Design review of a minibinder for a DUF3012 domain-containing protein

The target was a DUF3012 domain-containing protein from Gammaproteobacteria, possibly a single domain of the full protein.

Target sequence: MGSKAWCEDMREKPKSEWNTQDTLDFAKHCIFNNEVGSKSWCEDMDEKSKGDWTAKEAGSYAKYCVL

Starting binder sequence: SNEAEFMAEVFELIDFQAEHKRIMKRLYARRKMLKKAGASKKAIRRVTRKISKRSDKALDYSEAKNKKIKMLVAKVEADMAANN

Here is the predicted structure of the unmutated complex.
Amino acid sequence: MGSKAWCEDMREKPKSEWNTQDTLDFAKHCIFNNEVGSKSWCEDMDEKSKGDWTAKEAGSYAKYCVL
Amino acid sequence: SNEAEFMAEVFELIDFQAEHKRIMKRLYARRKMLKKAGASKKAIRRVTRKISKRSDKALDYSEAKNKKIKMLVAKVEADMAANN
Repeated sequence: MGSKAWCEDMREKPKSEWNTQDTLDFAKHCIFNNEVGSKSWCEDMDEKSKGDWTAKEAGSYAKYCVL
Repeated sequence: SNEAEFMAEVFELIDFQAEHKRIMKRLYARRKMLKKAGASKKAIRRVTRKISKRSDKALDYSEAKNKKIKMLVAKVEADMAANN
């Protein structure tokens, strides 16, 4: 639970089959853990071509990802 | 209910992210095709600007949605604790 693979499996699961606990787990592991400024988000930005970065992305990266 | 609102907000975010992925895939494919066809630098810059505009829109949407979802998680968890 909480892996990238688990998150992708949940995204493909019919919404009628989600219960409240599934939705809580998804929010915590797939939404909040990859929000702007998170470690996961910073790693994703490191993999993206800087030529494709927007000014907002660059600003957020400088704010949250530079130690 | 807080639970119903919470689930609706999460589903809306999932739908937005799926559509955003589809739009970005299409824009990147368009730019790749233009480069392969030897299109002008102006044409390529125009598509690159569309890519950036969509990325900023998605960033703003996601930040607003995450804030609302965090609030709803707190409410749902409080409701569950009150009923246990």

All structures and all shifts in binding described here were computed, and none was measured.

The first candidate carried S55R, in the binder's second helix, and was expected to surpass the starting design in binding the target. The serine had only grazed the target's K48, T54 and E57. The arginine formed a salt bridge with E57, donated a hydrogen bond to the backbone of the target's D52 and lay against T54, while the binder's L59 also came to rest against E57. A long, positively charged side chain can reach acceptors that serine cannot, and that benefit apparently outweighed having the like charge of K48 nearby. This candidate became the baseline.

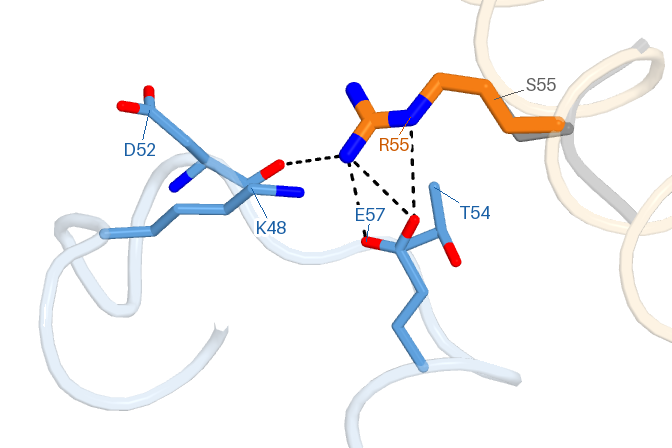
S55R beside the target's K48, D52, T54 and E57, with the old side chain in gray, the new one in orange and target residues in blue. Here and below, any dashes link polar atoms that lie close in one sampled model; the text counts only contacts that most of the models share.

The next change, K70R, farther along the second helix, was predicted to be favorable for binding. Lysine and arginine made the same contacts, leaning on the target's F32 and forming a salt bridge with its E35. The one addition was a hydrogen bond from the binder's N66 to E35. Arginine's broad, flat guanidinium group may suit a site with an aromatic ring beside a carboxylate, although the contacts alone did not settle why it was preferred. R70 joined R55 in the baseline.

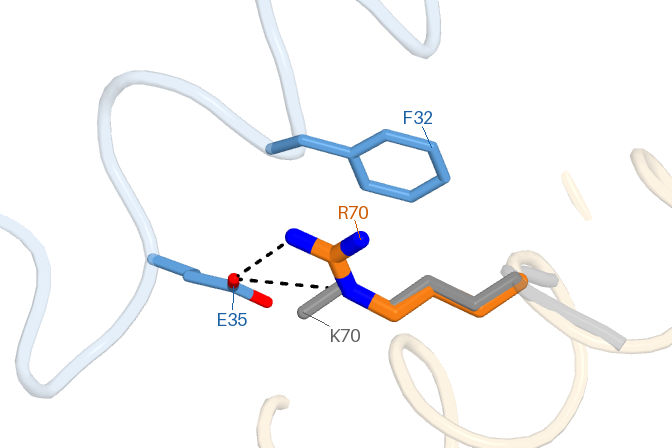
K70R with the target's F32 and E35.

The predicted consequence of L59V was weakened binding. From the middle of the second helix, leucine had fitted against the target's V36, K56 and E57, whereas valine only skimmed V36, E57 and S60. Both are hydrophobic, so the likely problem was reach, perhaps compounded by valine's lower preference for helices. L59 was kept.

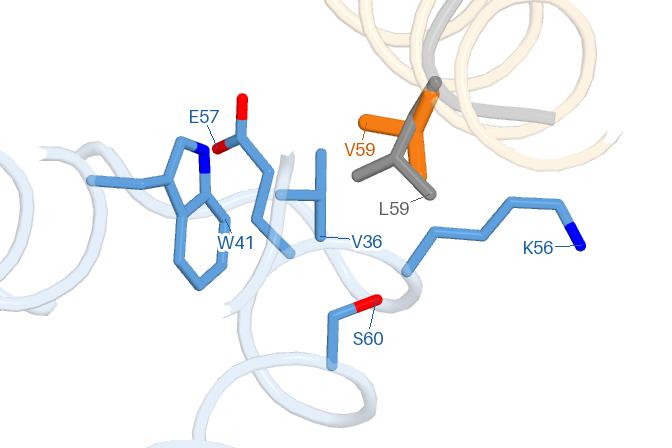
L59V among the target's V36, W41, K56, E57 and S60.

Against the baseline, the second-helix pair E63T and E77Q likely tied on binding. E63 had rested against the target's V36, which the shorter threonine hardly reached. Q77 gave up the salt bridge that E77 had made with the target's K28 and retained only a faint contact with L24. Neither glutamate seemed to contribute much, though opposing effects could have been hidden in the pair. Neither change was carried forward.

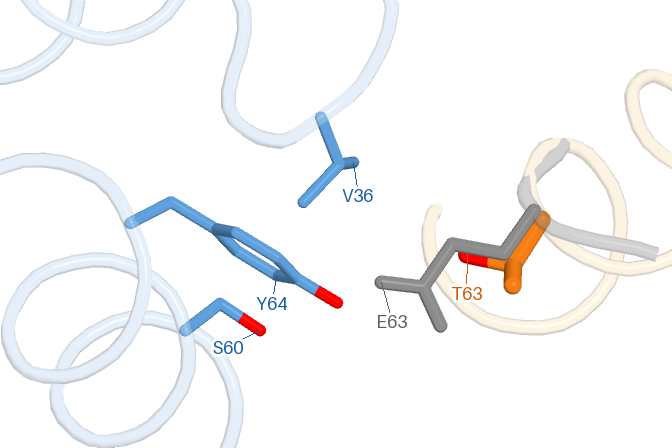
E63T near the target's V36, S60 and Y64.

Given K57Y and E63M together, the next candidate was expected to bind better than the baseline. Position 57 of the binder's second helix had no lasting contact with the target as either lysine or tyrosine. M63 kept the contact with the target's V36 and extended to its Y64, while the binder's L59 lost its own contact with V36. A long, flexible, nonpolar side chain plausibly suits this valine and tyrosine surface better than a charged glutamate or a short threonine. The contacts pointed toward M63, but Y57 could have acted indirectly, so the gain belonged to the pair. Both entered the baseline.

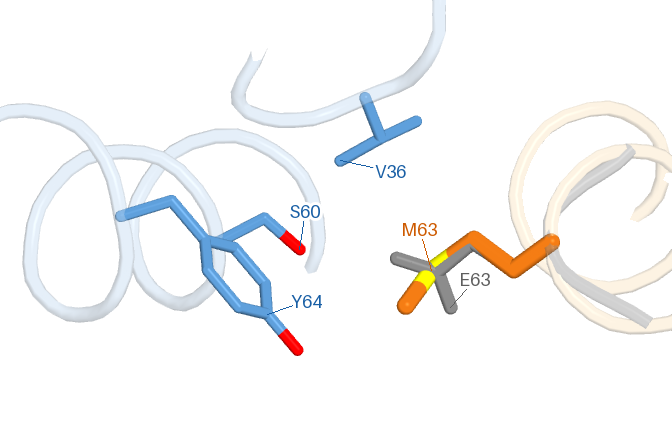
E63M with the target's V36, S60 and Y64.

Combining E3L with R55S was predicted to be unfavorable. At the start of the first helix, L3 still lay against the target's T20 but could not make the glutamate's hydrogen bond to it. Returning to S55 removed the salt bridge with the target's E57, the hydrogen bond to its D52 backbone and the close fit with T54. Elsewhere, the binder's R31 paired with D52 and L59 regained V36, while M7 lost the target's N19 and V76 lost L24. The decline was consistent with undoing the earlier gain from R55, though a share for E3L could not be excluded. The baseline stood.

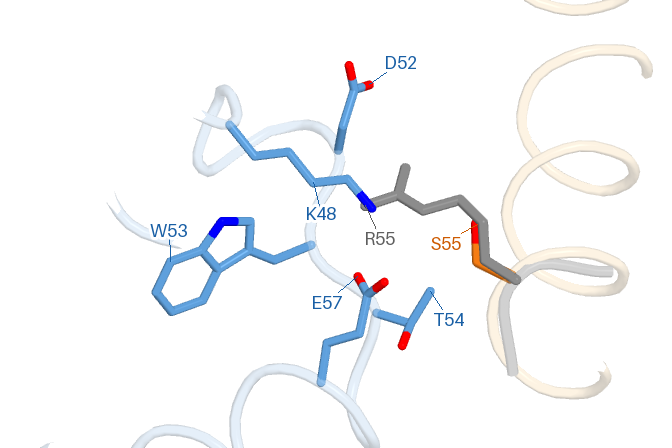
R55S near the target's K48, D52, W53, T54 and E57.

For R70E, the computed consequence was weaker binding. Glutamate still lay against the target's F32, but the salt bridge with E35 was gone, and a renewed contact between the binder's L59 and the target's V36 did not make up for it. The change put a negative charge where the target already had one. With arginine ahead of lysine and also ahead of glutamate, position 70 appeared to need a positive charge as well as contact with the ring. R70 stayed.

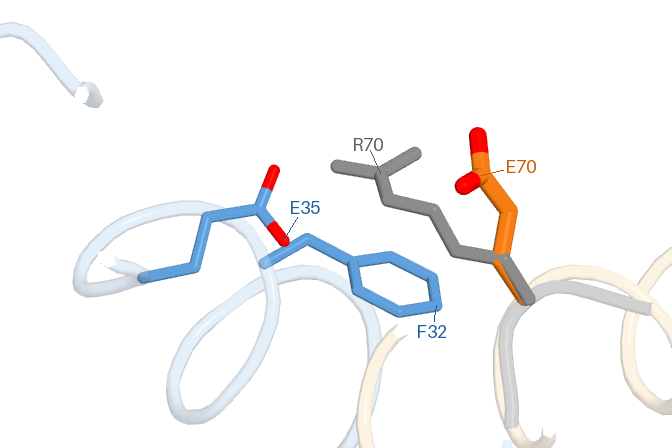
R70E beside the target's F32 and E35.

Q17E, in the first helix, likely matched the baseline on binding. Glutamine had hydrogen-bonded to the target's R11. Glutamate might have been expected to form a salt bridge there, but in the model it only brushed the arginine. Complementary charges offer little unless the side chains actually meet, and the lost hydrogen bond seemed to be worth little too. Q17 was retained.

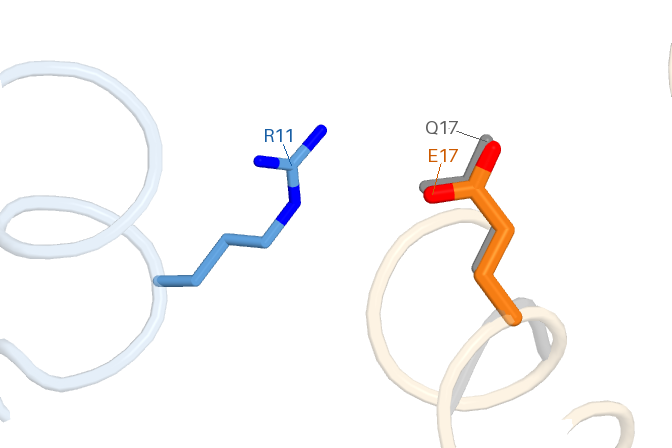
Q17E near the target's R11.

With F6L and D56P, the candidate was expected to fall far short of the baseline in binding. In the first helix, F6 had covered the target's T23, L24 and A27, and the smaller leucine held only T23. In the second, the binder's D56 had hydrogen-bonded to the target's T54 and sat against both T54 and K56, whereas proline scarcely met T54. Nearby, the binder's R55 lost its contact with T54 and L59 no longer rested on the target's E57, although V10 picked up W18. Proline lacks a backbone amide hydrogen and tends to distort a helix, which may explain the disturbance to its neighbors. Both helices lost contacts, so the large drop could not be assigned to either change alone. Both were discarded.

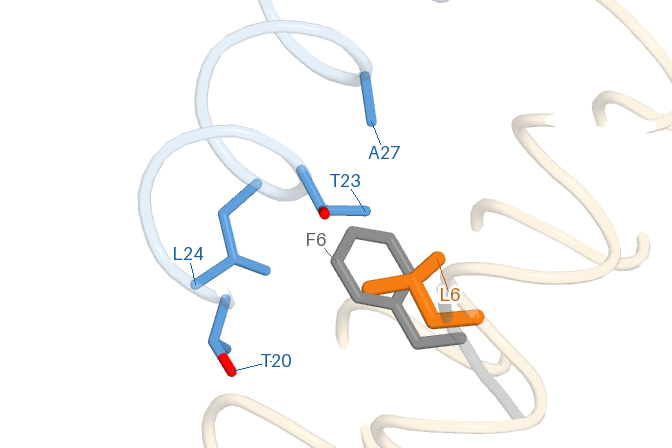
F6L with the target's T20, T23, L24 and A27.

E3V was predicted to have essentially no effect on binding. Valine kept the contact with the target's T20 and gave up the hydrogen bond. That bond, at the very beginning of the binder's first helix, thus seemed dispensable, which made R55S the more probable cause of the earlier decline with E3L. The baseline kept E3.

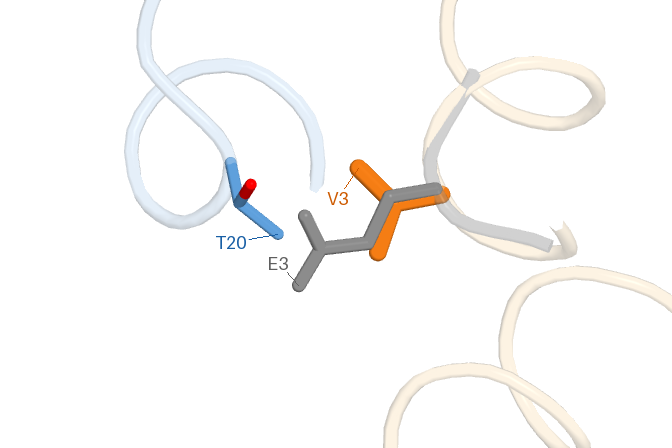
E3V beside the target's T20.

The modelled consequence of N66H with V76I, both in the second helix, was weakened binding. In the current baseline, N66 made only glancing contact with the target's I31, F32 and E35, and histidine settled more closely against I31 and E35. I76 met the target's L24 as valine had, but the binder's M80, a turn farther on, lost its contact with L24. The extra bulk may have displaced M80 or crowded the interface around position 66, and the pair did not distinguish between these explanations. Neither change was kept.

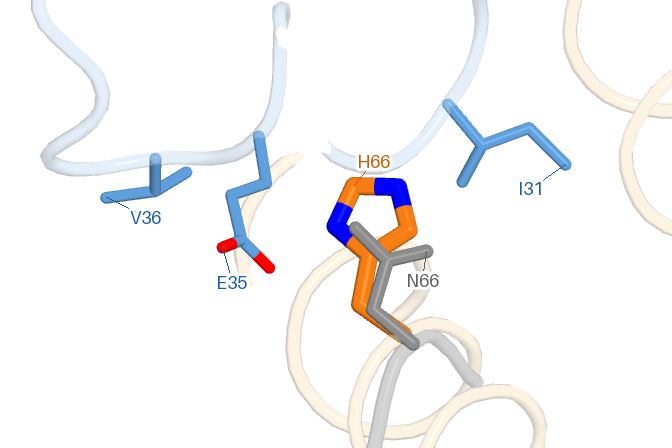
N66H with the target's I31, E35 and V36.

Set against the baseline, S52H likely came out even on binding. This second-helix serine had been at the fringe of the target's T54. Histidine lay against T54 and hydrogen-bonded to both the side chain and the backbone of the target's D52. The binder's R31 and R55 also formed salt bridges with that aspartate, and L59 gained contact with the target's K56, while R55 lost T54. The richer network did not explain the flat result, although polar bonds on an exposed loop may do little more than replace bonds to water. S52 remained.

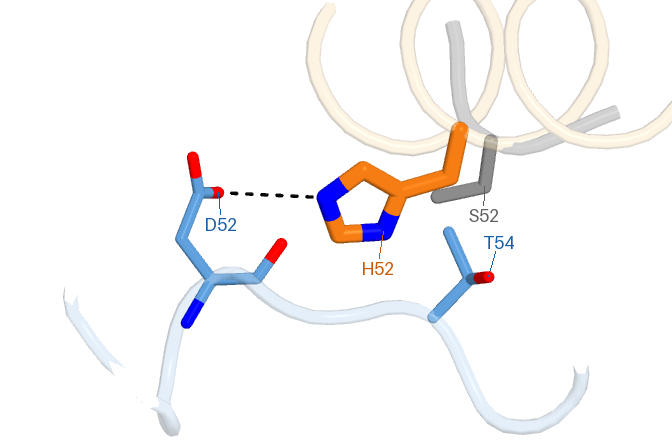
S52H beside the target's D52 and T54.

Given I14F, the candidate was expected to bind far less well than the baseline. In the first helix, isoleucine had nestled against the target's W18 and F26. Phenylalanine kept both and added R11, but the binder's V10 lost its contact with F26. The larger, rigid ring probably overfilled the site and pushed the neighboring part of the helix off the target. An aromatic patch on the target did not necessarily call for an aromatic partner. I14 was kept.

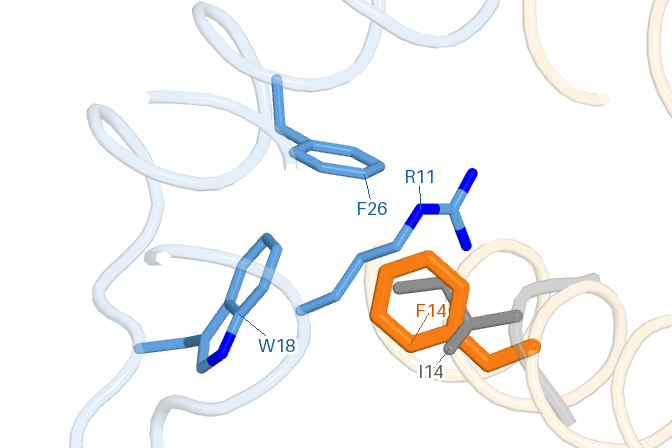
I14F among the target's R11, W18 and F26.

M7S, also in the first helix, was predicted to leave binding about where it was. Methionine had spanned the target's W18, N19 and T23, while serine kept only a slight touch on T23. The contacts did not explain why so much side chain could be spared, though the binder's F6, V10, F11 and I14 may have covered this surface well enough without it. The baseline retained M7.

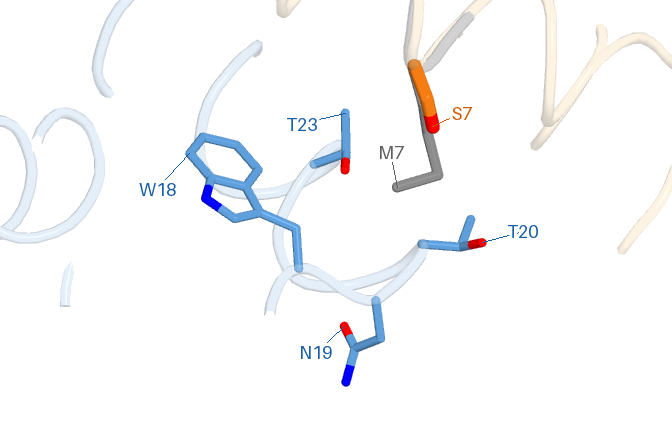
M7S near the target's W18, N19, T20 and T23.

The predicted consequence of E77Q on its own was preserved binding. As before, the salt bridge with the target's K28 disappeared and glutamine only grazed L24. Isolating the change supported the view that this ion pair, near the end of the second helix, contributed little, and suggested that E63T had been roughly neutral as well. E77 stayed in place.

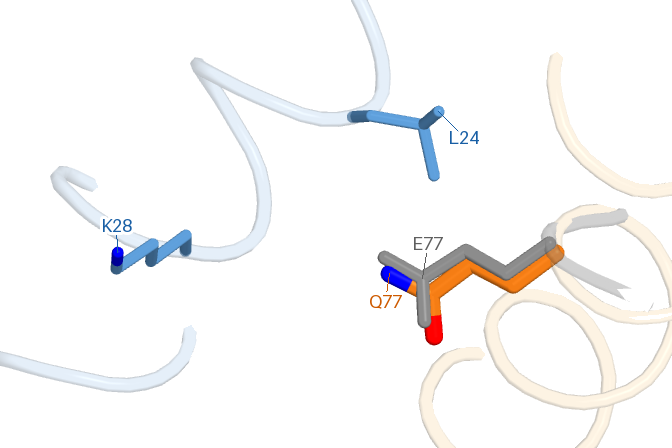
E77Q near the target's L24 and K28.

Compared with the baseline, E3D likely tied on binding. The shorter aspartate kept both the hydrogen bond to the target's T20 and the contact against it. Since valine had fared about equally without that bond, position 3 appeared tolerant of both length and charge. The change was not adopted.

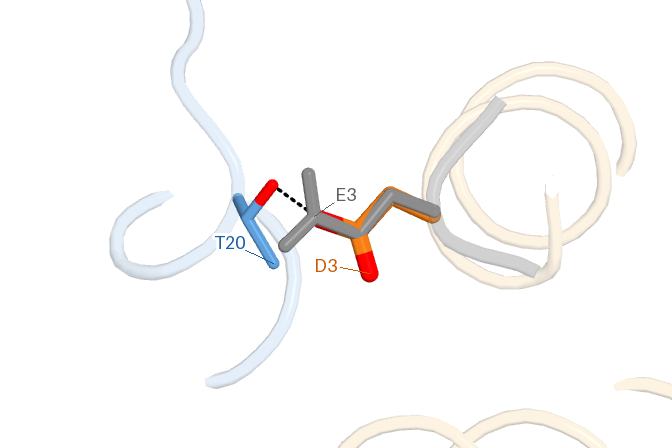
E3D with the target's T20.

The best design overall carried S55R, K57Y, E63M and K70R, all in the second helix. It was predicted to bind far better than the starting design, and its interface was modelled with confidence.

Final binder sequence: SNEAEFMAEVFELIDFQAEHKRIMKRLYARRKMLKKAGASKKAIRRVTRKISKRRDYALDYSMAKNKKIRMLVAKVEADMAANN

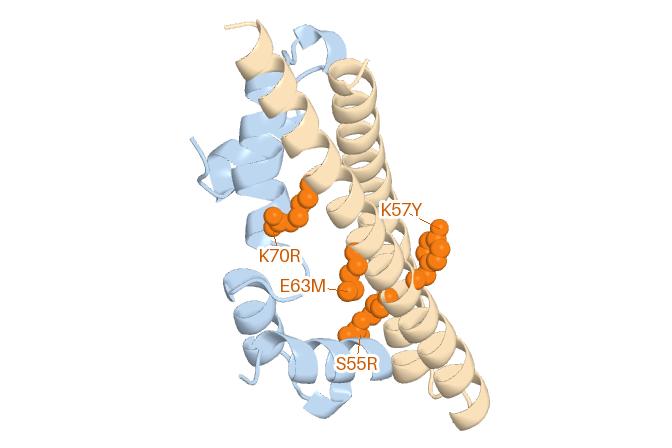
The whole final complex, with the target in pale blue, the binder in pale orange and the side chains that differ from the start as orange spheres.

Taken together, the predictions favored a closely fitted hydrophobic face with positive charges at specific sites. On the first helix, they preferred isoleucine to a larger ring at position 14, against the target's W18 and F26, with the binder's V10 and F6 continuing that face toward the target's T23, L24 and A27. On the second helix, they favored arginine at 55 for the target's D52 backbone and E57, leucine's reach at 59, and arginine at 70 for the target's F32 and E35. Methionine at 63, facing the target's V36 and Y64, was favored in company with tyrosine at 57. Binder positions 3, 7, 17, 52 and 77 tolerated the substitutions described as neutral, and neither adding nor removing polar contacts there shifted predicted binding appreciably. The predictions argued against an acid at 70, short side chains at 55 or 59, and extra bulk at 14. On the evidence of paired changes only, they also argued against shrinking F6 while putting proline at 56, and against enlarging both 66 and 76.